# Substitutions in an antibody Fv against an Escherichia coli DUF1795 domain-containing protein

The target is a DUF1795 domain-containing protein from Escherichia coli: MTVPNRHWNTVSISTDKTIDIRSEDNSVFISAFRLPAGRSADDSLEELKKMQRDNLKDQYNEETFQFHDCNAKHFTCKYQDVLINFDGQQKRTISVYLEDTPRAVGIIALMEPDTADKYRQQAMEIMLSAKNTVK

The starting Fv, numbered sequentially along each chain: VH: QVQLVQSGAEVKKPGASVKVSCKASGYTSFAYITHWVRQAPGQGLEWMGYIHPLQIMRKYNEKFRGKATMTSDTSASTAYMELSSLRSDDTAVYYCARGHLWDLEDLYWGQGTTVTVSS VL: DIVMTQSPSTLSASVGDRVTITCKASQDVSYSYAWYQQKPGKAPKLLISDENELQSGVPSRFSGSGSGTEFTLTISSLQPDDFATYFCQQSFSYPLTFGQGTKLEIK

Structure prediction before any mutation:
Amino acid sequence: MTVPNRHWNTVSISTDKTIDIRSEDNSVFISAFRLPAGRSADDSLEELKKMQRDNLKDQYNEETFQFHDCNAKHFTCKYQDVLINFDGQQKRTISVYLEDTPRAVGIIALMEPDTADKYRQQAMEIMLSAKNTVK
Amino acid sequence: QVQLVQSGAEVKKPGASVKVSCKASGYTSFAYITHWVRQAPGQGLEWMGYIHPLQIMRKYNEKFRGKATMTSDTSASTAYMELSSLRSDDTAVYYCARGHLWDLEDLYWGQGTTVTVSS
Amino acid sequence: DIVMTQSPSTLSASVGDRVTITCKASQDVSYSYAWYQQKPGKAPKLLISDENELQSGVPSRFSGSGSGTEFTLTISSLQPDDFATYFCQQSFSYPLTFGQGTKLEIK
């Protein structure tokens, strides 16, 4: 039985546009990144939905895969929190896209479903705070 | 400096399978996707597909659907491509390349893996 | 699938020459294309990415221009290191596709 680890480490920063964070037990992976110039958060949401429709086929569901407004005090954002079967294993992905200067920010988390039950709020808080780390 | 290191050359008989690995020697982002590209002898480049580990999705070029299976191990920073039911026309150099889905600025290529299929 | 057609297929040139390689797409790809250089036995090397952006470490004699259905790679003053095969590639829609290549040979 794996006990989720509450310690979080920055694994590395590959560019000043990207920061990656993982839990010590490798049960959660988070990446925050700036989107290319001219790509809005809404554009990225629509593109992700298209990719999910095409790739996930029978797993894709318009109702459960919809994006929701974030309860973030200082910026406009939307998020998706879904369970996906991948190679016979369930994984939880949380995707957040927010408008920002100089460019919009994307944040993606991957985690085990059991880990999500225990750390979802912490992961969301870390994801929403990561905006200020990417330039 | 990041390099993608691929597994070594393989010689296989028709009907066999082969699994090619692609591992970063330095750091690449968890958000990067891994593309697979093949180059038959004396030919151009053919995109085979990608795997996106954090969005846990795959996209195959329809030409290779059923032939290629792409997987990844995010904690080991390694992507894999398995080719099944090998035929002589699967003889090629197979490259991995990693970069961000929307941006080519941080695109890294592996050195290539030669797969030879012969009787 | 978007078909990428390069011309010429082979180009003979001398050191110091200005050379131009053209790529035509079968439909509008906007600025979503790239140019690669490949030497025998080596992986492709990205030269120019989306919106004609020259990659870090690529000599300034390389430049890209155009958009939509026709775009070019120009080498303003050919150097010995530039003899290679060049590919265009579109990233506008899947499947990603490459041109057939242009072999640049020493005259």

All structures and effects described here are computed predictions rather than measurements, and may not reflect real binding.

## The VH loops

Now, when it comes to VH Y27G+Q55V+R58T+D106V, predicted binding gets far worse than in the starting design. Originally, VH Tyr27 and Gln55 hydrogen-bond to target Asp20 and Ser95 respectively, VH Arg58 forms a salt bridge with target Asp87, and VH Asp106 only grazes the target. The new side chains cannot make those bonds, a plausible cause, although the mutant cannot be placed reliably. The start remains the incumbent, the best design so far.

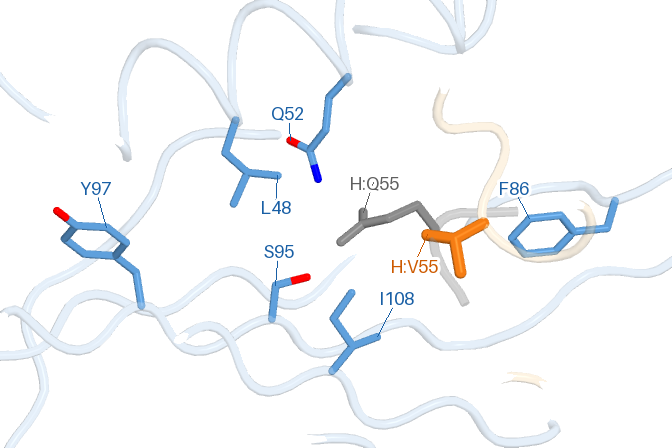
VH Q55V, with the old side chain gray, the new one orange, and target residues including Leu48, Ser95 and Ile108 blue. These views use one predicted model apiece and draw its polar contacts as dashes; the description keeps to bonds found in a majority of the models.

For binding to the target, VH I56L+D103Y is predicted to be beneficial. VH Leu56 keeps most of isoleucine's contacts, losing target Thr93. Where VH Asp103 hardly reached the target, tyrosine lies against target Lys17, Arg34 and Pro36 and hydrogen-bonds to the backbone of Arg34 and Leu35. Those gains may outweigh a lost bond from VH Gln55 to target Ser95, though neither substitution is tested alone. Both carry forward.

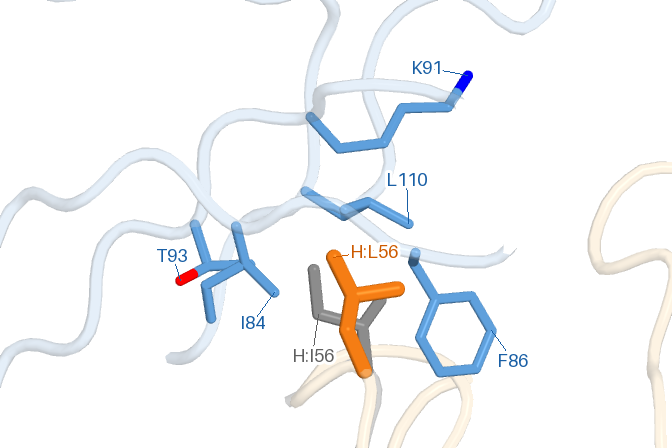
VH I56L beside target Ile84, Phe86, Lys91, Thr93 and Leu110.

VH S29V+A31L+W102I+D106S on the binder sends predicted binding far below the incumbent's. VH Val29 lacks the hydroxyl that bonded to target Asp20 and Ser31, and VH Leu31 loses alanine's contact with target Phe33. VH Trp102 spanned target Phe33, Leu35, Pro36, Arg39 and Glu47, whereas isoleucine reaches only Phe33. VH position 106 makes no lasting contact either way. The binder shifts, probably because several supports go at once.

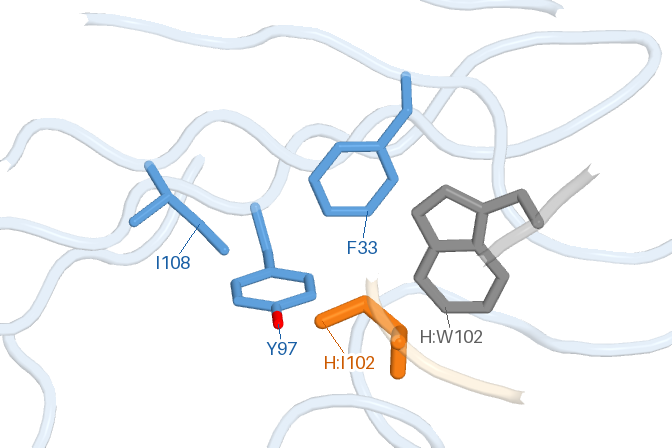
VH W102I near target Phe33, Tyr97 and Ile108, with the old binder laid onto the new pose.

Looking at VH Q55L+L56G+M57F+W102Y, the predicted binding verdict is favorable. As the binder repositions, VH Leu55 and Gly56 only brush the target, but VH Phe57 keeps methionine's contacts with target Met51, Gln52 and Asn55 and adds the hydrophobic Leu56, Ile84 and Phe86. Its ring seems to take over part of the patch that VH Leu56 covered. VH Tyr102 retains most of tryptophan's packing and adds hydrogen bonds to target Tyr97 and the Ser44 backbone. The credit cannot be divided, and all four substitutions join the incumbent.

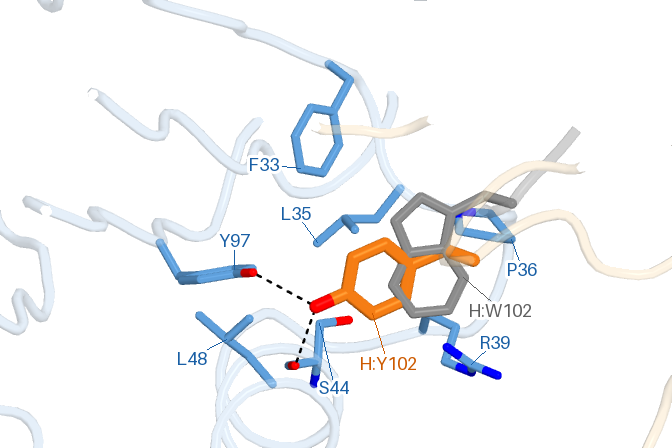
VH W102Y among target Phe33, Leu35, Pro36, Ser44 and Tyr97.

Here is the call for VH S29W+F30V+F57K+D106Q: predicted binding is sharply down. No reliable placement emerges, so only the old contacts offer clues. VH Lys57 would bring charge to a largely hydrophobic patch, and VH Trp29 would put a bulky ring where serine bonds to target Thr18 and Asp20.

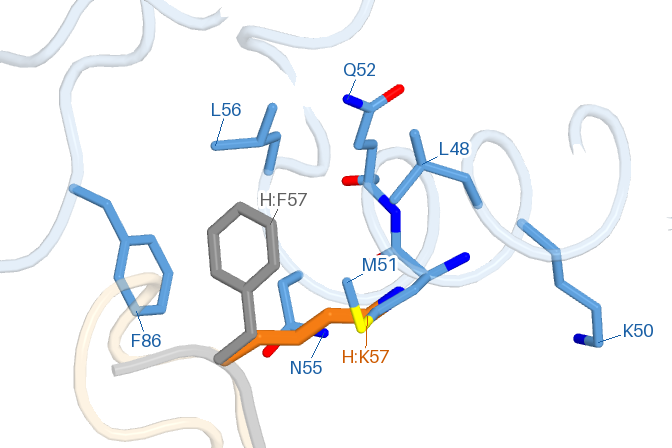
VH F57K near target Met51, Leu56 and Phe86, with the mutant laid onto the incumbent's pose.

## The VL loops

Now, when it comes to VL Y31E+F92Y, predicted binding stays about where it was. Neither position holds a lasting target contact before or after, which may explain why even a new charge matters little. The incumbent is retained.

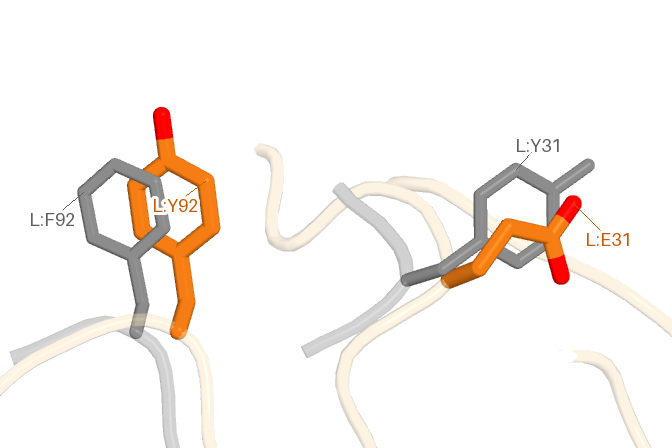
VL Y31E+F92Y, with no target residue close enough to draw.

## The VH loops against the target's strands and adjoining loops

For binding to the target, VH S29G+G56A is predicted to be strongly detrimental. VH Gly29 gives up the hydrogen bonds to target Thr18 and Asp20. VH Ala56 meets target Phe86 more fully than glycine did, but the binder shifts and VH Phe57 loses target Leu56 and Ile84. The missing hydroxyl, the added methyl or both could be responsible.

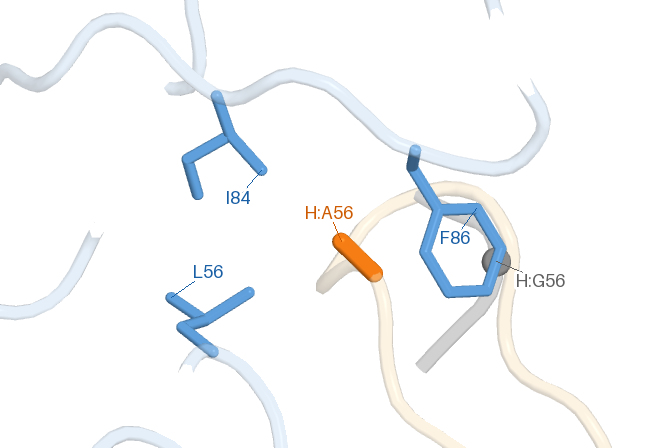
VH G56A near target Leu56, Ile84 and Phe86, with the old binder laid onto the new pose.

VH S29R+L54V+Y103W with VL E51D puts predicted binding below the incumbent's. VH Arg29 loses serine's hydrogen bonds, and VH Val54 trades target Phe29 and Leu110 for Lys91. VH Trp103 keeps only target Pro36, giving up tyrosine's packing on Lys17 and Leu35 and its bonds to the backbone and to target Arg103. Closer contact between VL Asp51 and target Ala37 apparently cannot compensate.

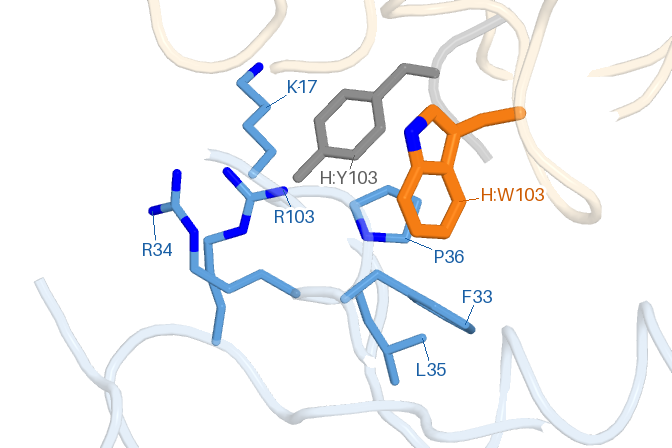
VH Y103W beside target Lys17, Arg34, Leu35, Pro36 and Arg103.

Looking at VH L54F+Y102I, the predicted binding verdict is unfavorable. VH Phe54 keeps target Leu110 but loses Phe29. VH Ile102 holds only target Phe33 and Pro36, without tyrosine's bonds to Ser44 and Tyr97. As in the earlier isoleucine mutant, a short aliphatic chain seems unable to fill this site.

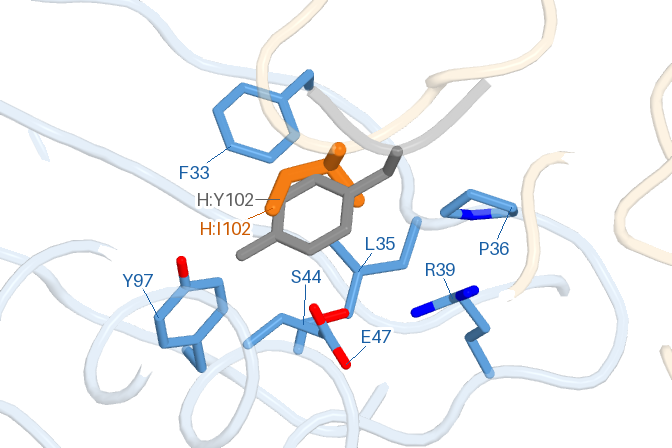
VH Y102I among target Phe33, Pro36, Ser44 and Tyr97.

Here is the call for VH F30L+L101I+Y102T+Y103H: predicted binding is down. VH Leu30 spreads over more hydrophobic surface, and VH Ile101 adds target Phe33. However, VH Thr102 reaches only target Phe33 and Leu35, and VH His103 only target Pro36. Losing the tyrosines' broad packing and hydrogen bonds probably outweighs the gains.

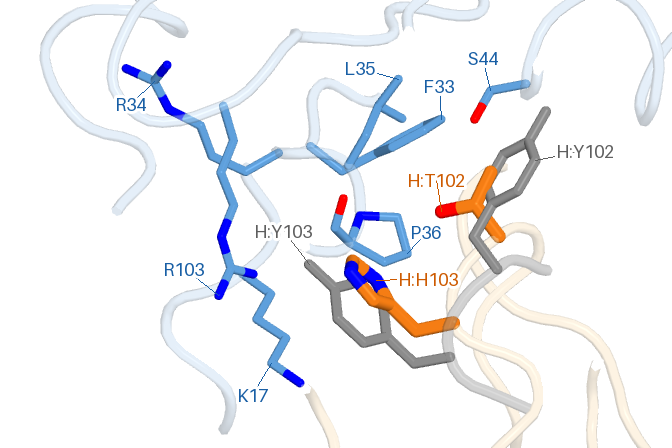
VH Y102T+Y103H near target Phe33, Leu35, Pro36 and Ser44.

Now, when it comes to VH F30Y+Y50S, predicted binding gets much worse. VH Tyr30 exchanges target Ile108 for Phe29 and Leu110 and loses its backbone bond to Ser31, while VH Ser50 drops a faint contact with target Met51. The binder shifts, separating VH Ser29 from target Asp20. The new hydroxyl on VH Tyr30 may suit its nonpolar surroundings poorly, or VH Tyr50 may have supported its own loop.

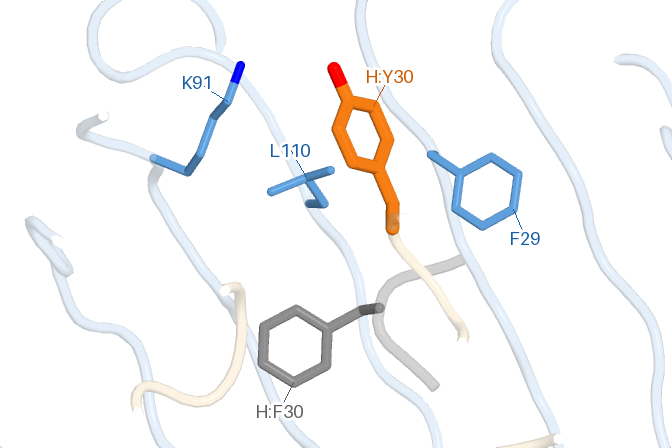
VH F30Y near target Phe29, Lys91 and Leu110, with the old binder laid onto the new pose.

For binding to the target, VH F30M+R98Y is predicted to be about neutral. VH Met30 preserves the backbone bond to target Ser31 and adds Phe29 and Leu110 to the Ile108 contact, so a flexible hydrophobic chain seems an adequate stand-in for the ring. VH position 98 stays out of steady contact. The incumbent stands.

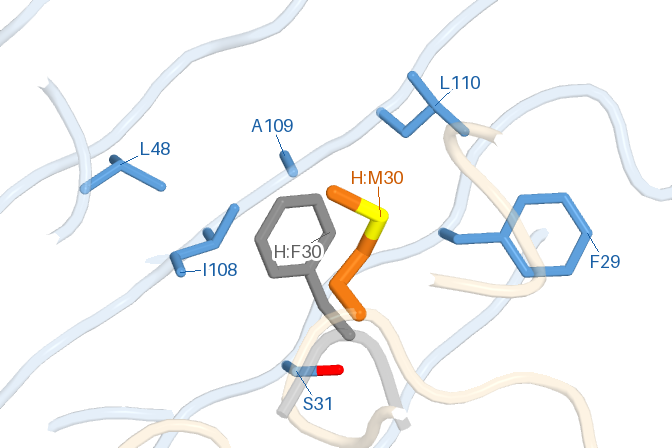
VH F30M beside target Phe29, Ser31, Ile108 and Leu110.

VH L54V+G56W on the binder leaves predicted binding far below the incumbent's. The shorter VH Val54 loses target Phe29 and only skims Leu110. VH Trp56 settles on target Phe86, while VH Phe57 loses both that residue and Ile84. Together with the alanine mutant, this suggests that a side chain at VH 56 competes with the neighboring phenylalanine.

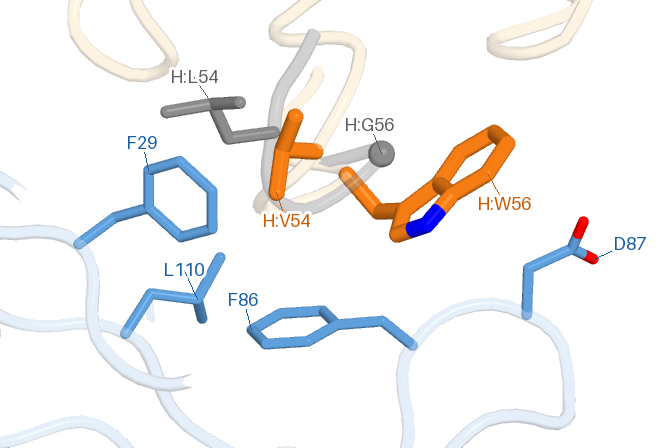
VH L54V+G56W near target Phe29, Phe86, Asp87 and Leu110.

## VH position 103 and the target loop around Pro36

Looking at VH Y27P+Y103S, the predicted binding verdict is strongly unfavorable. VH Pro27 loses tyrosine's contact with target Ser12, and VH Ser103 scarcely reaches target Pro36, leaving none of the former hydrogen bonds. Removing a ring from each of two loops plausibly explains why the binder shifts.

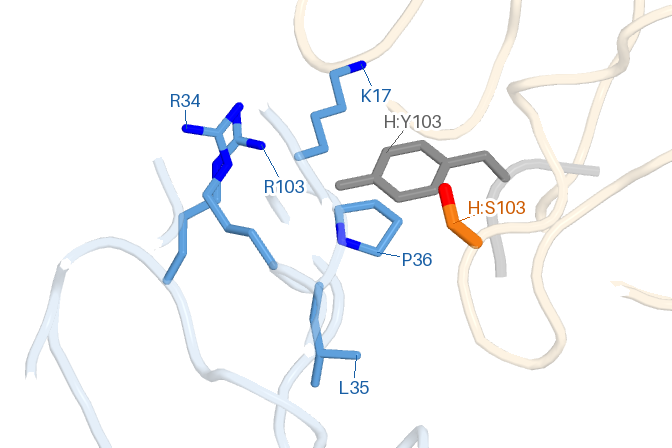
VH Y103S beside target Lys17, Arg34, Leu35, Pro36 and Arg103.

Here is the call for VH F30A+R58K+Y103F with VL L96Y: predicted binding is essentially flat. With the binder repositioned, VH Ala30 touches target Phe29, Ile108 and Leu110 but lacks the backbone bond to Ser31. VH Lys58 preserves arginine's bonds to target Asn55 and Asp87. VH Phe103 rests on target Thr18, Phe33 and Pro36 without hydrogen bonds, hinting that the ring matters more than the hydroxyl. VL position 96 makes no lasting contact, and the incumbent is kept.

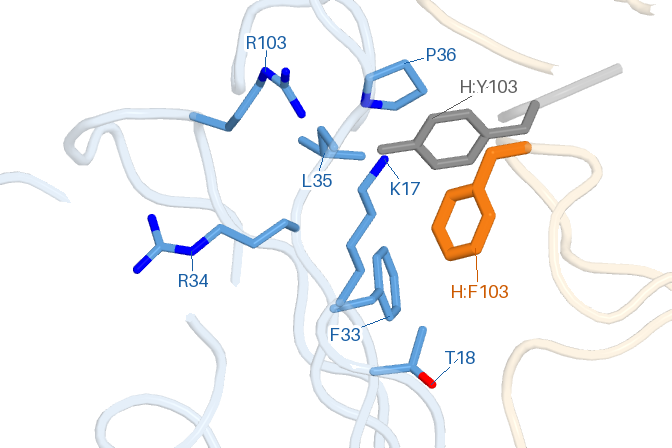
VH Y103F near target Thr18, Phe33 and Pro36.

Now, when it comes to VH F30A+R58K+Y103F with VL E51A, predicted binding again stays about level. VH Ala30 meets the same hydrophobic patch, while VH Phe103 lies along target Lys17, Arg34, Leu35 and Pro36. VH Lys58 keeps its backbone bond to target Asn55 but loses the Asp87 salt bridge, which thus appears dispensable here. VL Ala51, like glutamate, only grazes target Ala37. Nothing carries forward.

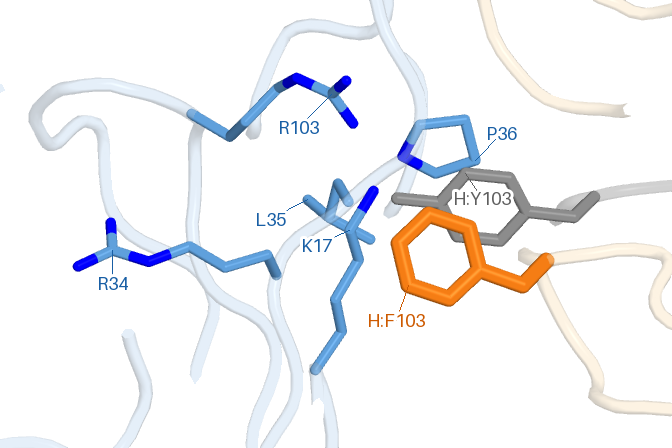
VH Y103F near target Lys17, Arg34, Leu35 and Pro36.

## The whole interface

The best design carries VH Q55L+I56G+M57F+W102Y+D103Y and is predicted to bind far better than the start, with a confidently modelled interface: VH: QVQLVQSGAEVKKPGASVKVSCKASGYTSFAYITHWVRQAPGQGLEWMGYIHPLLGFRKYNEKFRGKATMTSDTSASTAYMELSSLRSDDTAVYYCARGHLYYLEDLYWGQGTTVTVSS VL: DIVMTQSPSTLSASVGDRVTITCKASQDVSYSYAWYQQKPGKAPKLLISDENELQSGVPSRFSGSGSGTEFTLTISSLQPDDFATYFCQQSFSYPLTFGQGTKLEIK

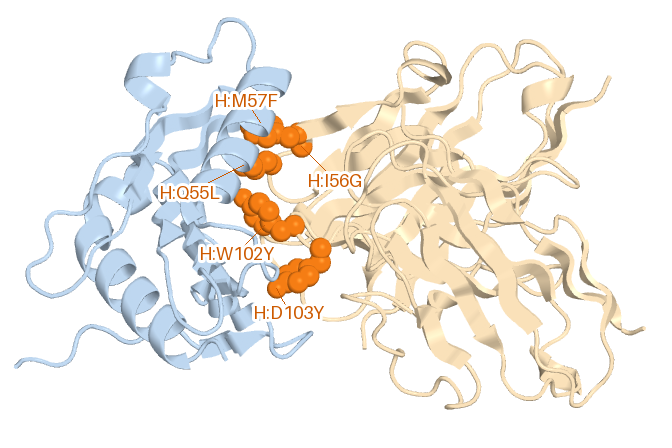
The final complex, with the target pale blue, the binder pale orange and side chains that differ from the start as orange spheres.

The predictions favor an interface carried by VH, though the substitutions come in groups and each preference is an inference. Three rings stand out: VH Phe57 against target Met51, Leu56, Ile84 and Phe86; VH Tyr102 between target Phe33, Ser44 and Tyr97; and tyrosine or phenylalanine at VH 103 beside target Pro36. They are supported by a small hydrogen-bonding serine at VH 29, facing target Thr18 and Asp20, and by leucine at VH 54 against target Phe29 and Leu110. VH 30 accepts phenylalanine, methionine or alanine, and VH 58 arginine or lysine.

The predictions disfavor replacing VH Ser29, adding a side chain at VH 56 once Phe57 is present, or placing a positive charge at VH 57. They also weigh against isoleucine or threonine at VH 102, and tryptophan, histidine or serine at VH 103.